# Side-chain swaps in a minibinder for OmpR

The target is the bacterial DNA-binding dual transcriptional regulator OmpR.

Target sequence: MQENYKILVVDDDMRLCALLERYLTEQGFQVRSVANAEQMDRLLTRESFHLMVLDLMLPGEDGLSICRRLRSQSNPMPIIMVTAKGEEVDRIVGLEIGADDYIPKPFNPRELLARIRAVLRRQANETARRTVTGRGGNCFR

Starting binder sequence: PEKPIASEVEIQIWAHAFRALQRMLRRDPGDREARAQWAYFMRVLRESYSPAEFRRVLRRIRELLRQ

Co-folded model of the target and the binder:
């Protein structure tokens, strides 16, 4: 488990955010949380993160809009969407706009942790593969 | 491979999830999805821990849900 991985949680459920911060910190992550898109945008101007856990049902700009906007700005930060309904439609839409994974609410905390680790592992492998095989840097081999 | 011991914060996340399902079922006792999720969470909880740890975790969750 990498101590240096930094996770951003975007969710207006303040109690859940506090619990996730403690839980994921226990697992070796650095964790920040914000309650809405405005707070998220301000934070992202000052800090970078390795993965975002993004609630779909936010006040103001919702999670689908946030994900779409970040991807339109070419931001590659992995995003795990947290869905309020767990419906296939929300999952399909999230994946089509560029989310890396999803988890329904209410969620199993062990499942969230496993999905975070899987997404980070995939990104690390892609980065290593691009560096060694030349796809990530474009012109190699 | 030994089954894990749940930290208090992990137990509180479990309890937060069960409380959300509890609220759904109070609003609509016929919510089949919420009932299925409750049964699924209970099965996962039982399978995740040794029998003694499962009983400890479940007792703690029940205490938290009464608050």

All structures and changes in binding described here are computed predictions, and none has been checked by measurement.

## S7R

The binder's S7 sits in a loop just before helix 1 and hydrogen bonds to target E26. Swapping it for arginine is predicted to be neutral, so the starting sequence remains the current lead. R7 only grazes E26 despite their opposite charges, and the serine's hydrogen bond appears dispensable.

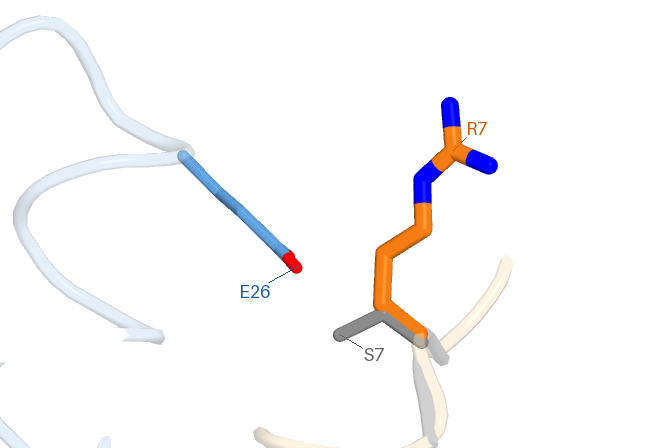
S7R beside target E26, with the old side chain in gray, the new one in orange and target residues in blue. In every panel, a dashed line is a polar contact in that particular model; the description keeps to bonds found in a majority of the models.

## E10Q

On binder helix 1, E10 rests against target Y23 and forms a salt bridge with target R110. Glutamine keeps its shape but removes the charge. Computed binding goes down, and E10 stays. Q10 still touches Y23 and also reaches target P109, so the missing salt bridge is the likely cost.

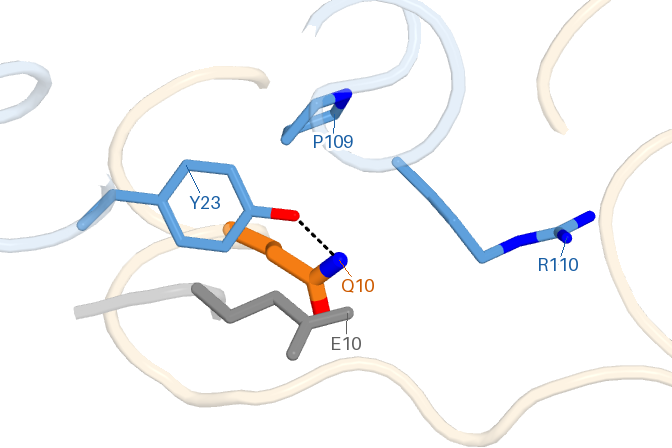
E10Q with target Y23, P109 and R110.

## I13V

The binder's I13, on helix 1, sits in a hydrophobic patch formed by target L19, Y23 and P109. Valine shortens it by one carbon. Computed binding goes up sharply, and this design becomes the current lead.

V13 touches the same residues, while binder E10 gains contact with target P109 and binder V44 with target R110. The smaller side chain may let the binder settle more closely against the target.

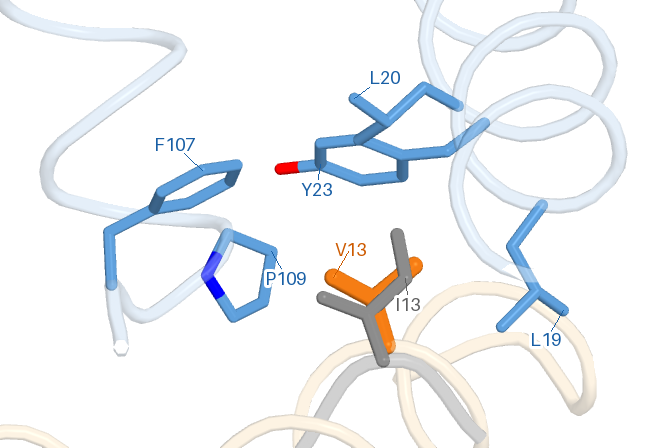
I13V among target L19, L20, Y23, F107 and P109.

## L21R

Farther along helix 1, the binder's L21 lies against target P106. Arginine here is predicted to be strongly deleterious, and the current lead keeps its leucine.

R21 only skims target K105 and P106. New hydrogen bonds appear elsewhere, but binder V9, V13 and A20 lose contact with target L19, Y23 and P106, respectively. A long, charged side chain probably suits the nonpolar proline ring poorly and disturbs the seating of the helix.

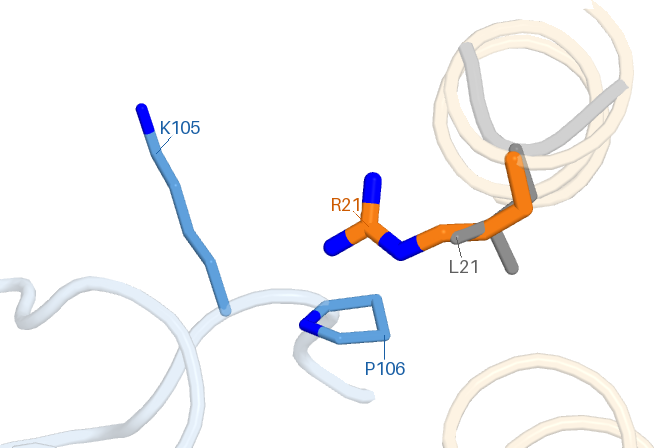
L21R near target K105 and P106, with the old binder laid onto the new pose.

## E53D

E53, on binder helix 3, has no lasting contact with the target. Shortening it to aspartate leaves computed binding essentially unchanged, and the swap is not kept. D53 makes no lasting contact either, which fits a position outside the interface.

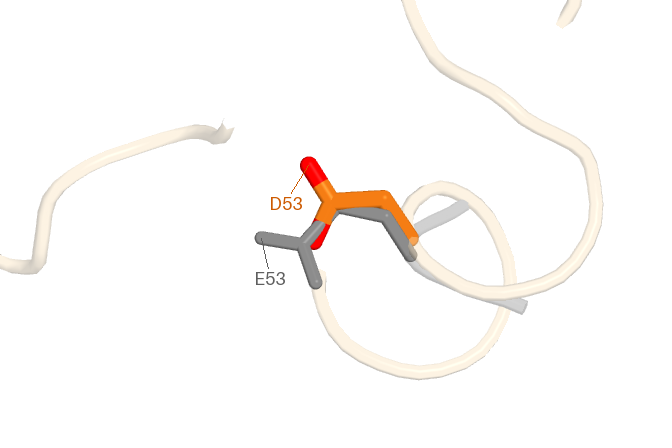
E53D, with no target residue close enough to draw.

## Y49W

The binder's loop residue Y49 brushes target R110. A swap to the larger tryptophan is predicted to be neutral, so the current lead stands.

W49 lies more fully against R110, and binder S48 gains a hydrogen bond to that arginine. Meanwhile, binder V9 loses target L19, binder E10 loses target P109, and binder D31 loses its salt bridge to target K85. The gains and losses may cancel.

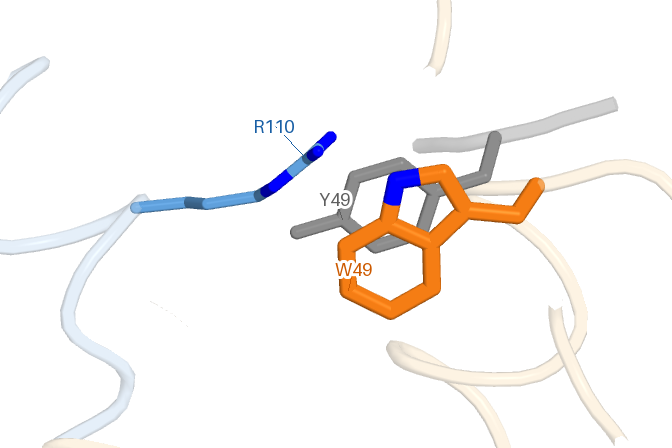
Y49W beside target R110.

## F41V

From binder helix 2, F41 spreads its ring across the target loop at P106, F107 and N108. With valine in its place, computed binding goes down steeply, and F41 is retained.

V41 reaches only P106. Binder M24 also loses contact with that proline, and binder V44 with target R110. Valine seems too small to cover the loop as the ring does.

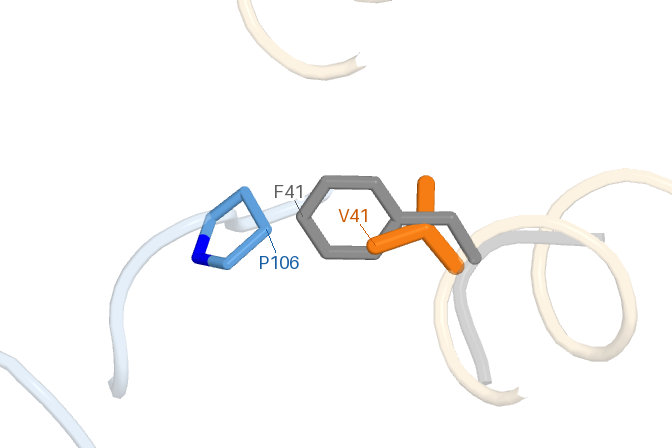
F41V at target P106, with the old binder laid onto the new pose.

## F41I

This design replaces the same binder ring, which covers target P106 through N108, with isoleucine. The swap is predicted to be highly deleterious and is dropped.

I41 also touches only P106, and the binder shifts. Some contacts form elsewhere, but binder S7, V13 and A20 lose their links to target E26, Y23 and P106, respectively. Together, the two swaps suggest that hydrophobicity alone is insufficient here, and that the reach and flat face of the ring matter.

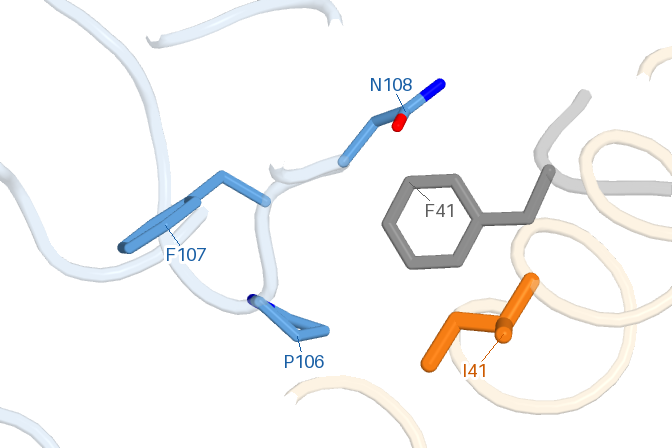
I41 replacing F41 beside target P106, F107 and N108.

## E33Q

E33, on binder helix 2, leans on target K85 and forms a salt bridge with it. Computed binding holds steady when glutamine takes its place, and the current lead is unchanged. Q33 has no persistent target contact, so this salt bridge apparently adds little, unlike the one removed by E10Q.

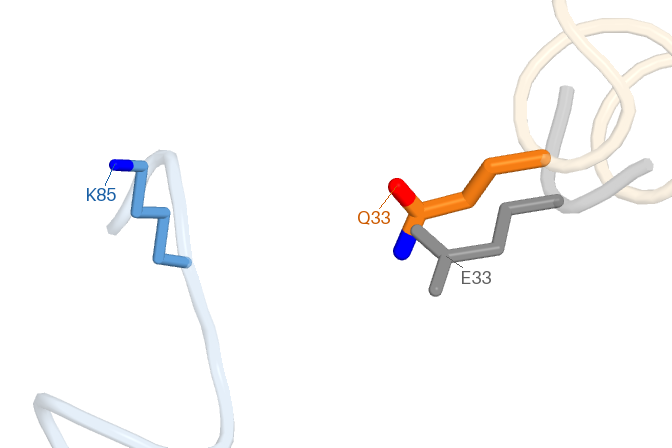
E33Q beside target K85.

## M24V

The binder's M24, on helix 1, contacts target K85 and P106. Valine is predicted to be neutral here and is not carried forward. V24 keeps only a glancing contact with K85, which suggests that little depends on the methionine's reach.

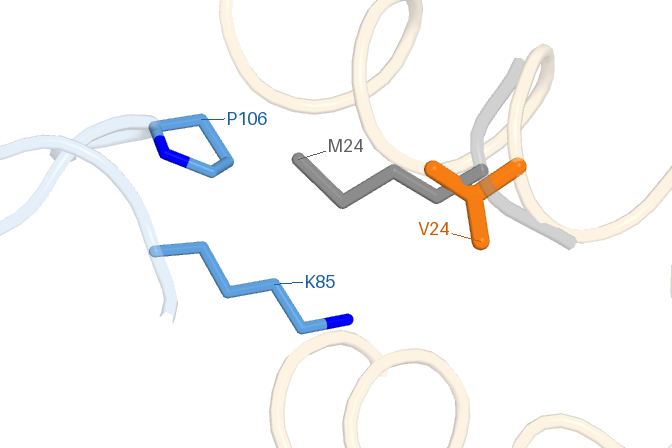
M24V with target K85 and P106.

## Q37Y

On binder helix 2, Q37 makes only faint contact with target P106. Swapping in tyrosine leaves computed binding about where it was, so the current lead stays. Y37 settles against target P104, while binder V44 loses contact with target R110, possibly an even trade.

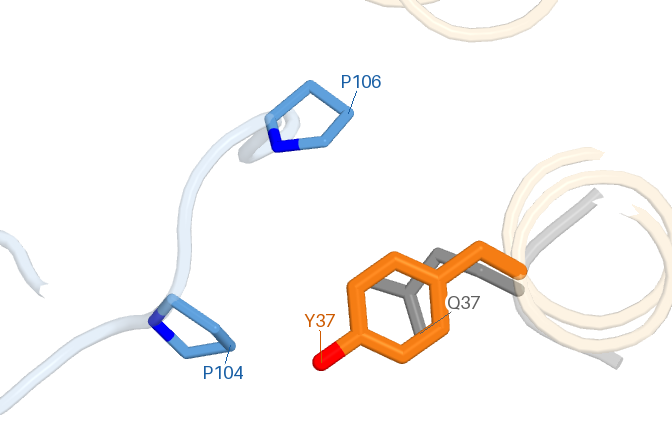
Q37Y near target P104 and P106.

## Q37R

The same binder glutamine, at the fringe of target P106, now becomes arginine. The swap is predicted to be beneficial, and it joins I13V in the current lead.

R37 lies against target P104, hydrogen bonds to the backbone of P104 and P106, and forms a salt bridge with target E111. Tyrosine also reaches P104 without a predicted gain, so the polar contacts are the likely source. Arginine's charged tip can donate hydrogen bonds to backbone carbonyls while pairing with an acid.

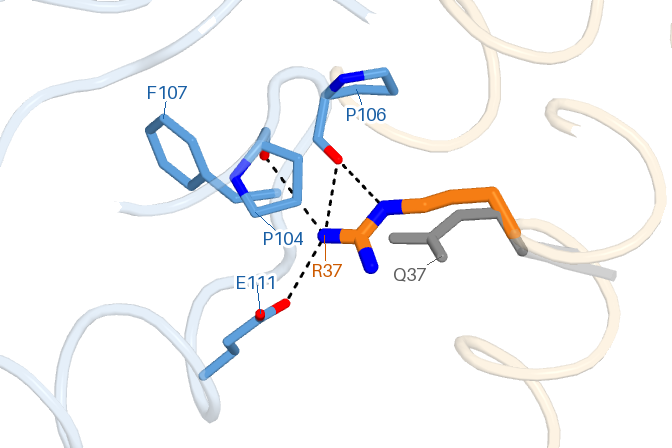
Q37R with target P104, P106, F107 and E111.

## V13I

The binder's V13 nestles among target L19, Y23 and P109, and this design restores isoleucine with R37 now present. Computed binding goes down, so valine stays.

I13 keeps those contacts and adds target L20, but binder H16 loses contact with target L19. As in the earlier comparison, the extra carbon may hold neighboring binder residues away from the surface. Touching more residues need not mean a better fit.

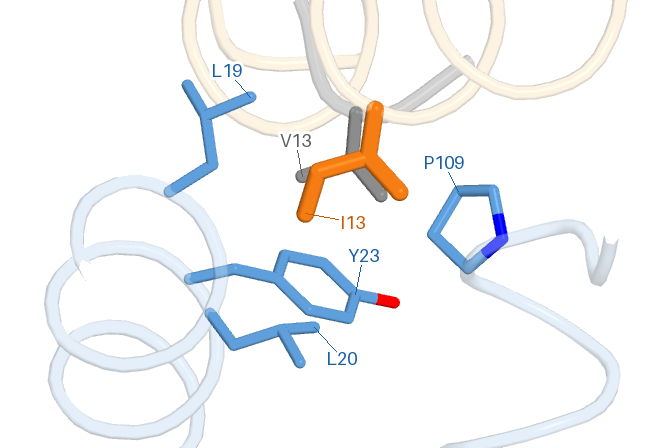
V13I among target L19, L20, Y23 and P109.

## E10Y

In the current lead, binder E10 touches target Y23 and P109 and pairs with target R110. Tyrosine here is predicted to be severely deleterious and is not adopted.

The prediction cannot place this binder reliably, so its contacts offer no explanation. Tyrosine cannot form the salt bridge, and its bulk may also crowd the site.

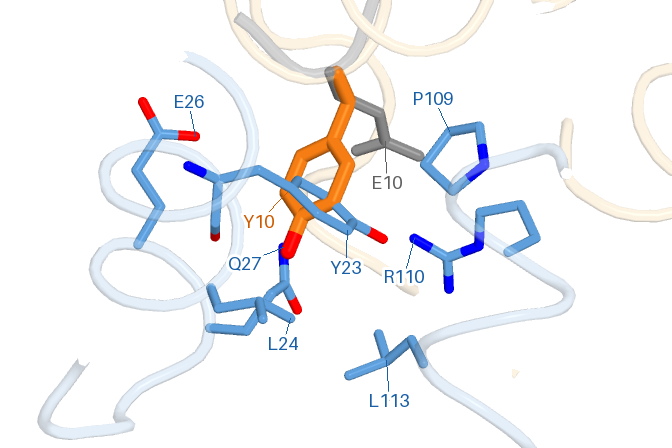
E10Y laid onto the earlier design's pose, with nearby target residues including Y23, P109 and R110.

## H16F

H16, on binder helix 1, hydrogen bonds to target D13 and lies along target R15, L16 and L19. Phenylalanine makes no appreciable difference to computed binding, and histidine is kept. F16 gives up the hydrogen bond but preserves the other contacts, suggesting that either ring can cover this surface.

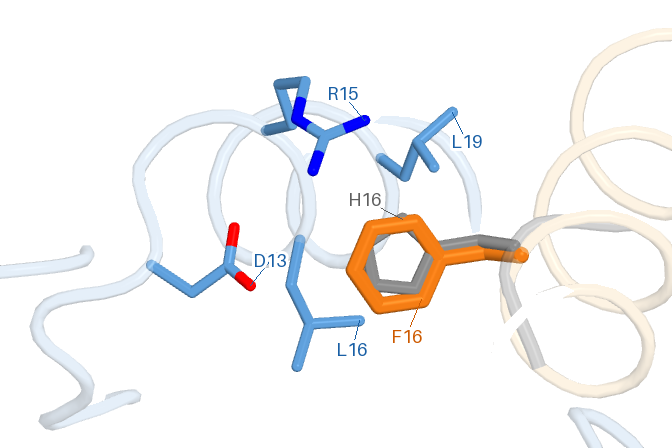
H16F with target D13, R15, L16 and L19.

## A17R

The small A17 on binder helix 1 lightly touches target P106 and F107. With arginine there, computed binding goes down, and the current lead keeps alanine.

R17 forms a salt bridge with target D13 and contacts target L16, P106 and F107. However, binder E10 loses target P109 and binder V44 loses target R110. Making room for arginine probably costs more than its own contacts return.

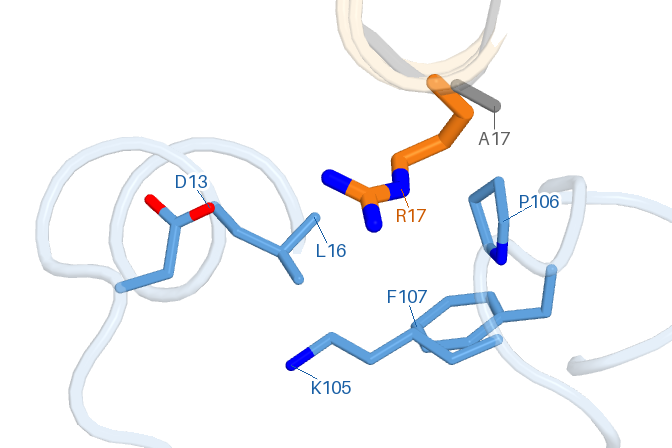
A17R among target D13, L16, K105, P106 and F107.

## Q12Y

The binder's Q12, on helix 1, rests on target L19. A swap to tyrosine is predicted to be neutral and is left out. Y12 touches the same leucine and finds no new partner, so the ring seems to add little.

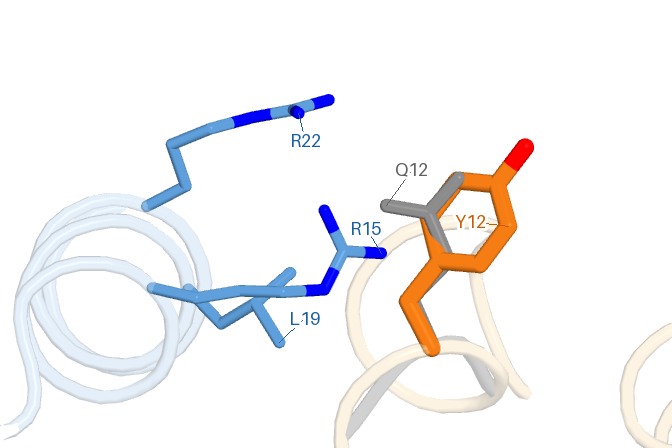
Q12Y near target R15, L19 and R22.

## E10D

Binder E10 reaches target Y23, P109 and R110, and aspartate offers the same charge on a shorter side chain. Computed binding drops a long way, so glutamate remains.

D10 still touches Y23 but loses P109 and the salt bridge, and it sits near the negatively charged target E26. Binder W14 also loses contact with target R110. Exchanging an attraction for a repulsion could explain why the predicted loss is so large.

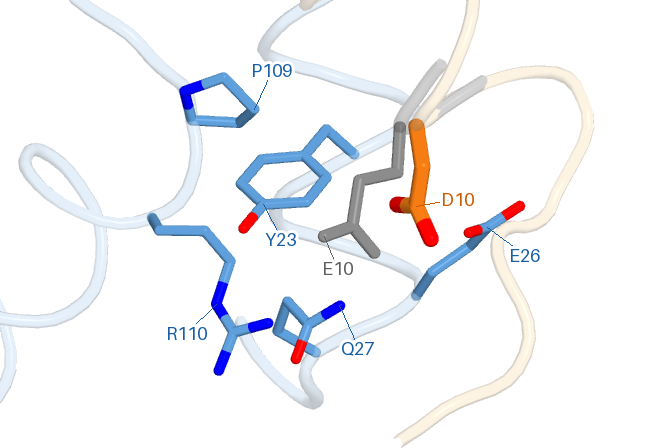
E10D with target Y23, E26, Q27, P109 and R110.

## The sequence and its interface

The best design of the series carries I13V and Q37R, and its computed binding is far above that of the starting binder.

Final binder sequence: PEKPIASEVEIQVWAHAFRALQRMLRRDPGDREARARWAYFMRVLRESYSPAEFRRVLRRIRELLRQ

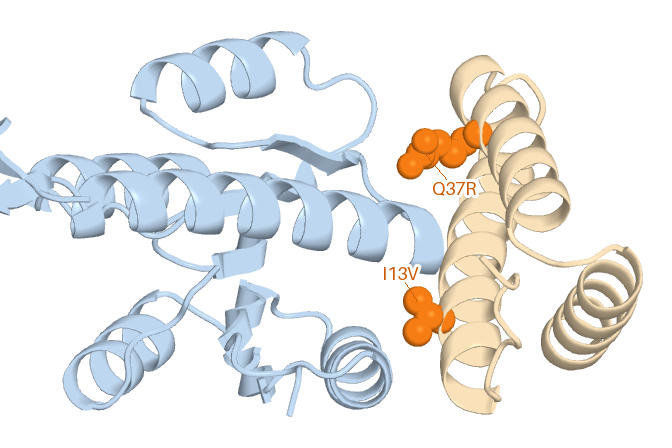
The whole final complex, with the target in pale blue, the binder in pale orange, and the side chains from I13V and Q37R as orange spheres.

## What OmpR wants from a binder

The predictions favor a binder whose helix 1 fits closely against target L19, Y23 and P109, with valine preferred over isoleucine at binder position 13. Position 10 favors glutamate, which has both the charge and the length to pair with target R110. Glutamine, aspartate and tyrosine all lower computed binding there.

Around the target loop from P104 to N108, the predictions favor a broad phenylalanine ring at binder position 41, a nonpolar leucine at 21, and an arginine at 37 that reaches both the loop backbone and target E111. Binder positions 7, 12, 16, 24, 33, 49 and 53 each tolerate the one swap tried, with no predicted gain. The predictions argue against smaller branched side chains at 41, and against arginine at 17 or 21, where it appears to disrupt contacts elsewhere in the interface.